Q: What is the target, and where does the binder sit?

A: The target is an EthD domain-containing protein from Sphingomonadaceae. The site is a helical surface where hydrophobic side chains lie among charged ones. All structures and outcomes here are computed, so statements about binding describe a predicted interface that no experiment has confirmed.

Q: The target sequence is: MMFKVMWLMKRKAGTSMQDLIDYYESTHSVLGAKLFKENNFRPVKYMRKYLHPMGDPMSEGENSRETEPEYDVAMEMWFHSREDFDRLVEFASSEAVADMIIADERRFLDRERRAVFILEEHETHFG

The starting minibinder, 75 residues long, is: MSEEEEFPDNEEGRKKYQKLQLDVMEKANDIFEKNGKTEAYFFLNDQILNAKTADEVRILSTLFIVLAPEFRKKQ

Co-folded model of the target and the binder:
């Protein structure tokens, strides 16, 4: 049974979606993965899902136009247990490590525009 | 994250370890004094990003953990 967490985040003002993708993939996620490995944190998954807006194909009427999205990326981490997640958060929120992570995030994210969720999944099998 | 080279567990390895720590610490302190805490954190993160081996990552992340409280105290 997986424990899944999602962060929704907005890119720094004045940057493009490609700027976000380039920095997150080449720099921030690499820093994170190195720190996880060195400190024996092994999330089952560490994913960045970039949110490209589209019109709602099921929209009724002519008001289906896109608006500026509230968030640009959904980052997910999956763990074997809540306890594994709690240990990672304890490490990441220690003053020194938090300084490291926050400093890097300020290079490319708007830290005032974020939300975090524990995911509860329900699945239909087509089969 | 590929691993290319590790520090040998001998006198040569210990010297490389110590030199890496001292060189990075000196530069981080200089950046802190000239440009402040945020720029020093950027520098230390860049060192971790450029690290080529697991040993370097461990050394540099430990160094960040040691230095950050001191930079916070000094403001």
């Amino acid at each position: 049974m997986m424990f899944k967490v999602m962060w929704l985040m907005k890119r720094k003002a004045g940057t493009s979606m490609q700027d976000l993708i380039d920095y997150y993939e080449s720099t921030h996620s690499v820093l994170g993965a190195k720190l996880f490995k060195e400190n024996n944190f092994r999330p089952v998954k560490y994913m960045r899902k970039y949110l490209h807006p589209m019109g709602d194909p099921m929209s009724e009427g002519e008001n289906s136009r896109e608006t500026e999205p509230e968030y640009d990326v959904a980052m997910e981490m999956w763990f074997h247990s809540r306890e594994d997640f709690d240990r990672l958060v304890e490490f990441a929120s220690s003053e020194a490590v938090a300084d490291m992570i926050i400093a890097d995030e300020r290079r490319f994210l708007d830290r005032e525009r974020r939300a975090v969720f524990i995911l509860e999944e329900h699945e239909t099998h087509f089969g | 994250m590929s691993e290319e080279e590790e520090f040998p567990d001998n006198e040569e390895g210990r010297k490389k370890y110590q030199k890496l720590q001292l060189d990075v610490m000196e530069k981080a302190n200089d950046i802190f004094e000239k440009n402040g805490k945020t720029e020093a954190y950027f520098f230390l993160n860049d060192q971790i990003l450029n690290a080529k081996t697991a040993d370097e990552v461990r050394i540099l992340s430990t160094l960040f953990i040691v230095l950050a409280p001191e930079f916070r105290k000094k403001q």

How do they meet?

A: Mainly through the binder's second and third helices. These cover the target's L31 and M100 and reach its charged K34, E38, E95, D99 and R107.

Q: What does F42R do in the binder's second helix?

A: Predicted affinity falls sharply. F42 rests against target A103 and R107, whereas the arginine design has no reliable pose. A positive charge beside R107 is probably repelled.

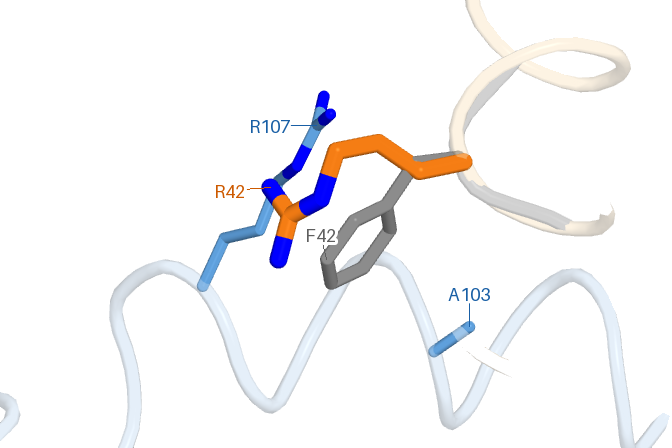
F42R is shown near target A103 and R107, with the old side chain gray, the new one orange and target residues blue. In every panel, a dashed line is a polar contact in that particular model; a bond that most other predictions lack is treated as absent in the text.

Q: What about P69F in the third helix?

A: Computed binding goes down. P69 has no stable contact with the target, so lost contacts do not explain why phenylalanine leaves the binder's placement uncertain.

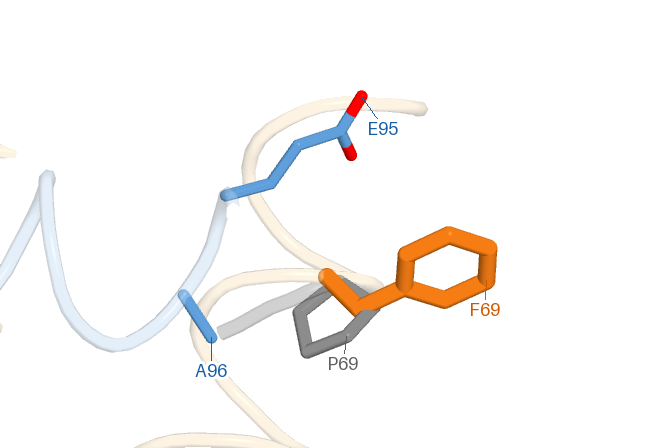
P69F is shown with target E95 and A96.

Q: How does M1V/E6N fare?

A: It is about level with the start by the score. Both positions lie in the binder's opening loop and make no lasting target contact before or after.

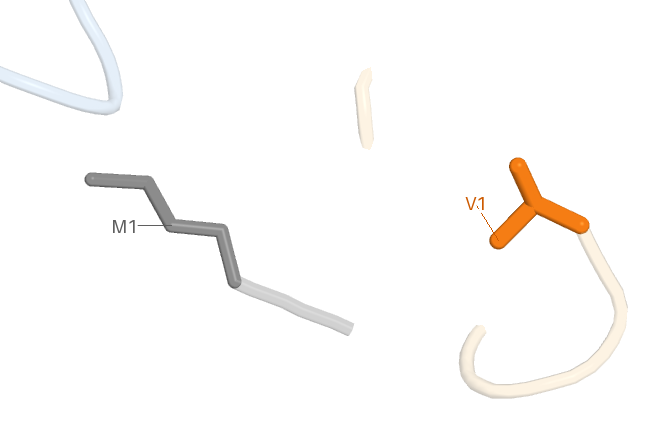
M1V from the paired design is shown, with no target residue close enough to draw.

Q: And M1V alone?

A: Predicted affinity is essentially unchanged. Neither methionine nor valine engages the target, and the starting design remains the current lead.

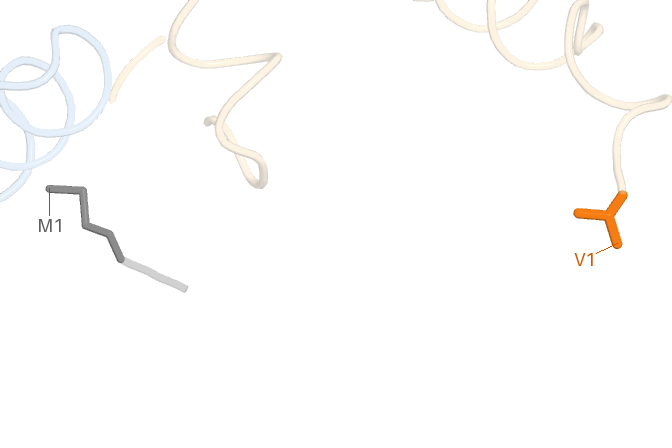
M1V is shown with no target residue nearby.

Q: What happens with S61D in the third helix?

A: Computed binding goes far down. S61 only grazes target L35 and E38, and aspartate yields no dependable pose. A negative charge likely sits badly between a leucine and another acid.

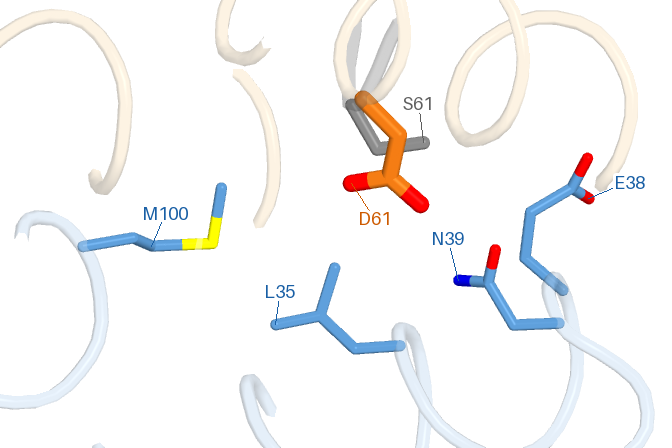
S61D is shown with target L35, E38, N39 and M100.

Q: How does F42V compare?

A: It is far inferior by the score. The ring that meets target A103 and R107 is gone, and no convincing pose remains. Valine is hydrophobic but may be too short, and its branching near the backbone suits helices poorly.

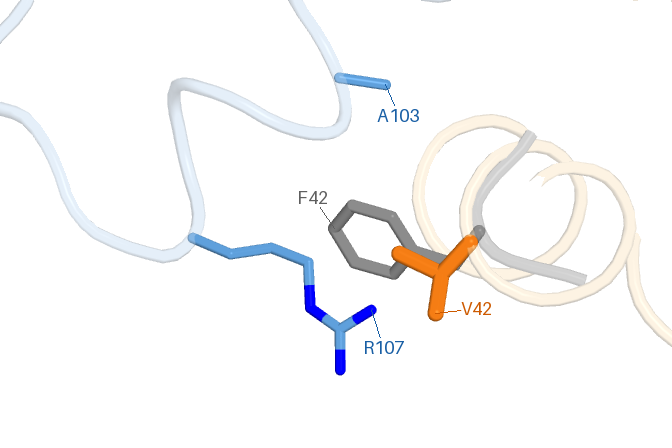
F42V is shown beside target A103 and R107.

Q: What does Y41F do in the second helix?

A: Computed binding holds about steady. Phenylalanine still lies against target D99 and A103 but lacks tyrosine's hydrogen bond to D99, suggesting that the ring matters more than the hydroxyl. The current lead keeps Y41.

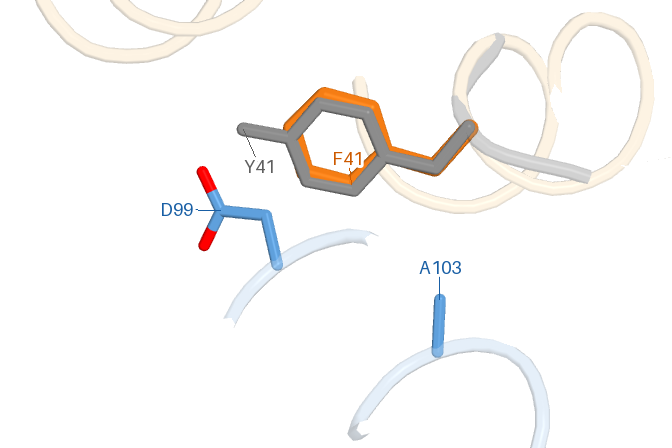
Y41F is shown beside target D99 and A103.

Q: And F42L?

A: Predicted affinity rises, making this the current lead. Leucine retains the contacts with target A103 and R107, although binder L49 loses touch with target L31. Leucine may fit more easily than the ring, while reaching farther than valine and avoiding arginine's charge.

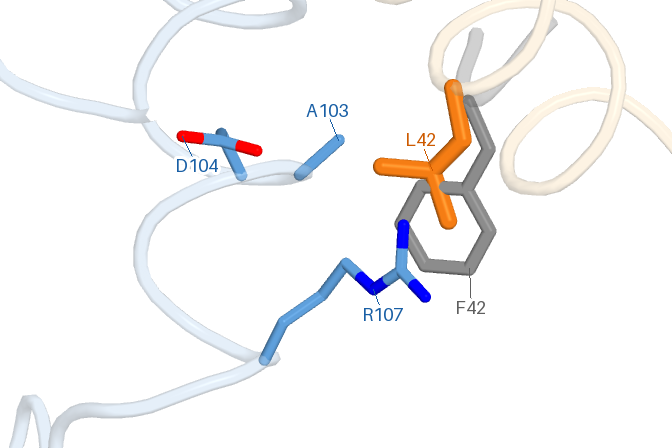
F42L is shown with target A103, D104 and R107.

Q: What comes of adding A54S in the third helix?

A: Computed binding goes up, and the mutation is carried forward. Alanine and serine both merely brush target E38, so the contacts leave the gain unexplained.

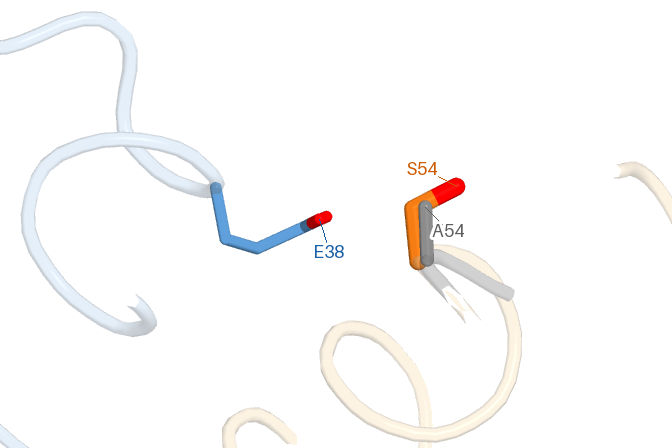
A54S is shown near target E38.

Q: How about L49V/S61L, one mutation in each contacting helix?

A: This design is superior by the score and becomes the current lead. V49 preserves the contacts with target T27 and V30 and the backbone hydrogen bond to K34, and it regains L31. Where serine hardly reaches the target, L61 nestles against its L35 and M100. Binder I48 also picks up packing against target K34. Fuller hydrophobic coverage plausibly helps, but neither mutation can be credited alone.

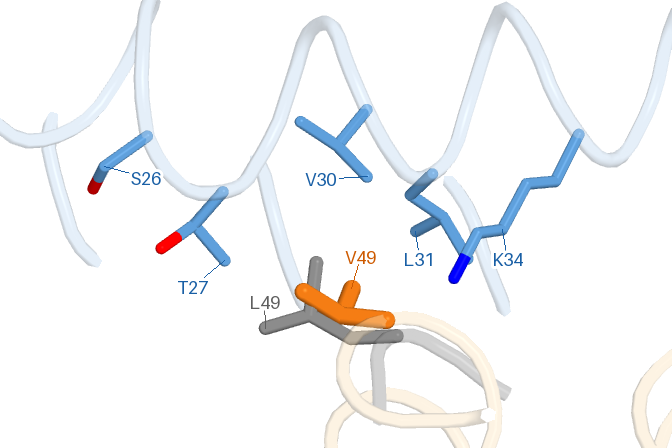
L49V is shown with target S26, T27, V30, L31 and K34.

Q: What does I65V change in the third helix?

A: Predicted affinity stays about the same. Valine settles against target A96, which isoleucine only skims, and binder S54 gains a hydrogen bond to target E38. These bring no clear benefit, so I65 stays.

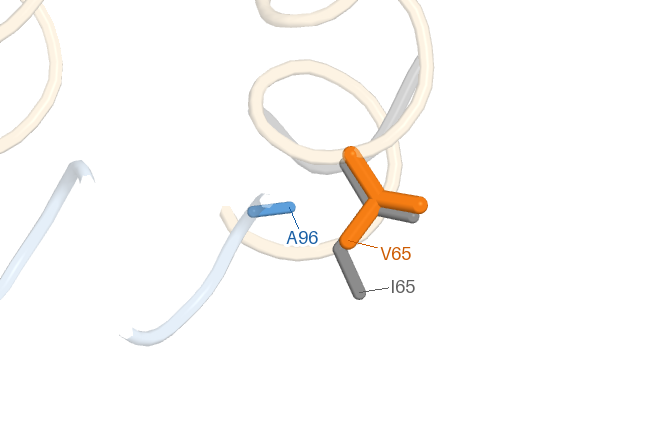
I65V is shown near target A96.

Q: And S54N/A68W, in the same helix?

A: Predicted affinity falls steeply. N54 hydrogen-bonds to target K37, which serine only brushes, and the binder's own K37 gains a salt bridge to target D99. However, W68 loses alanine's contact with target A96, and binder Y41, L61 and F64 lose their packing against target A103, M100 and D99, respectively. The bulky tryptophan may shift the interface, though the pair does not isolate it.

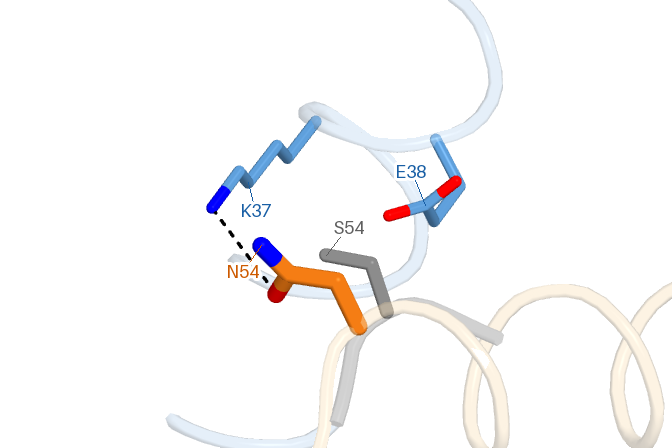
S54N is shown with target K37 and E38.

Q: What is the effect of I48G in the second helix?

A: By the score, it is much inferior to the current lead. I48 presses against target L31 and K34, with a backbone hydrogen bond to K34, while the glycine design cannot be placed reliably. Glycine removes the packing side chain and may loosen the helix.

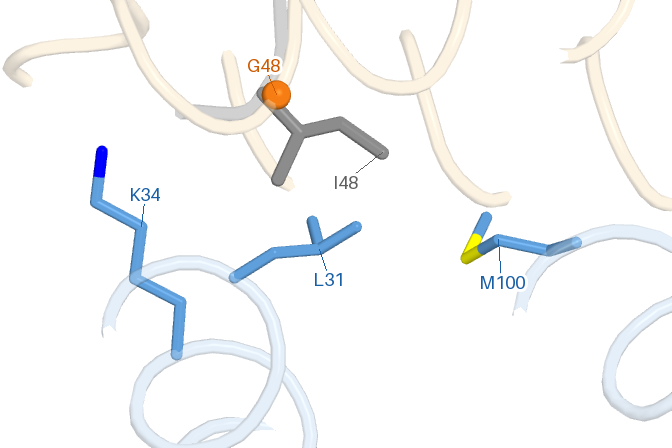
I48G is shown with target L31, K34 and M100.

Q: What about N45I, a turn earlier?

A: Computed binding goes up, and I45 joins the current lead. Asparagine touches target L31 and M100 and hydrogen-bonds to the M100 backbone, whereas isoleucine lies against M100 and D104. A nonpolar neighbor for methionine seems to outweigh the lost bond, even though binder I48 and F64 also stop packing against target K34 and D99, respectively.

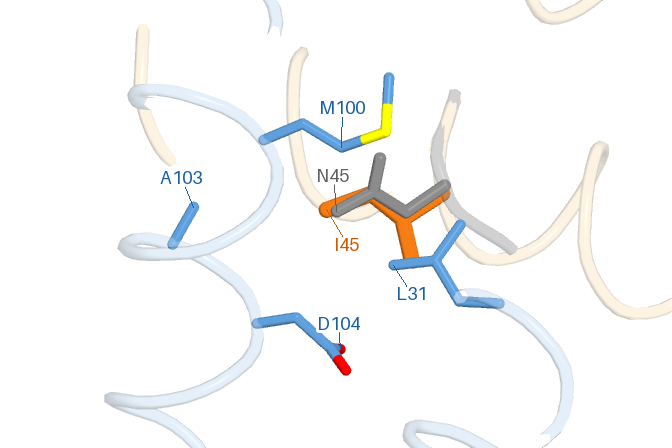
N45I is shown with target L31, M100, A103 and D104.

Q: How does Q47E/A68N do?

A: Computed binding goes down a long way. Position 47, in the second helix, has no consistent target contact either way. N68 only skims target E95 and A96, where alanine sits against A96. Binder Y41 loses its hydrogen bond to target D99, and binder R72 loses its packing and salt bridge with target E95. Crowding at 68 could explain both designs that enlarge it, but each carries a second mutation.

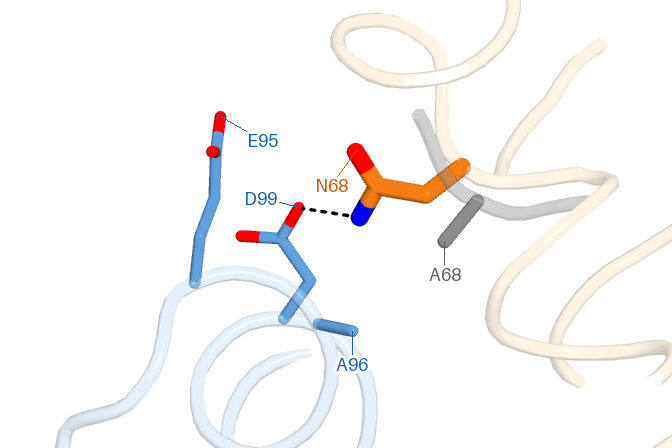
A68N is shown with target E95, A96 and D99.

Q: And I48W?

A: Predicted affinity falls heavily. In the current lead, I48 fits against target L31 and M100 while its backbone bonds to K34. Tryptophan gives no trustworthy pose. Together with glycine, this suggests a space that needs filling but has limited room.

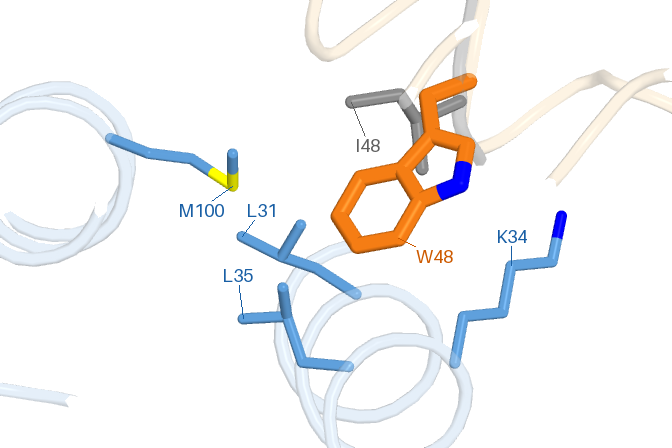
I48W is shown with target L31, K34, L35 and M100.

Q: Which design is best overall?

A: The one carrying F42L/N45I/L49V/A54S/S61L. It is far superior to the start by the score, and its interface is predicted with confidence. Its sequence is: MSEEEEFPDNEEGRKKYQKLQLDVMEKANDIFEKNGKTEAYLFLIDQIVNAKTSDEVRILLTLFIVLAPEFRKKQ

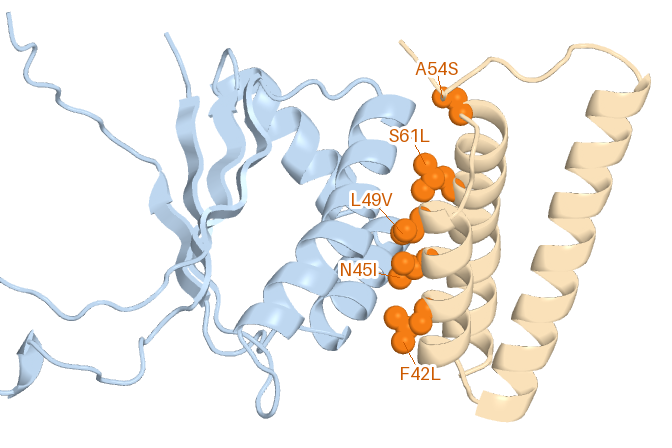
The final complex is shown with the target pale blue, the binder pale orange and the side chains that differ from the start as orange spheres.

Q: What does this target want from a binder?

A: The predictions favor a core of medium-sized aliphatic side chains. Binder I45, I48, V49 and L61 together cover target V30, L31, L35 and M100, while L42 meets target A103 and R107. Beside them, position 41 accepts tyrosine or phenylalanine, and the small A68 sits against target A96.

Polar contacts surround that core in the final model, though most are not probed by mutation. Binder D46 pairs with target R107, R58 with target E38, and R72 with target E95 and D99. Binder S54 hydrogen-bonds to target K37 and E38, and the binder backbone at 48, 49 and 51 holds target K34.

The predictions disfavor arginine or valine at binder position 42, glycine or tryptophan at 48, aspartate at 61 and phenylalanine at 69. Less certainly, they also argue against enlarging position 68.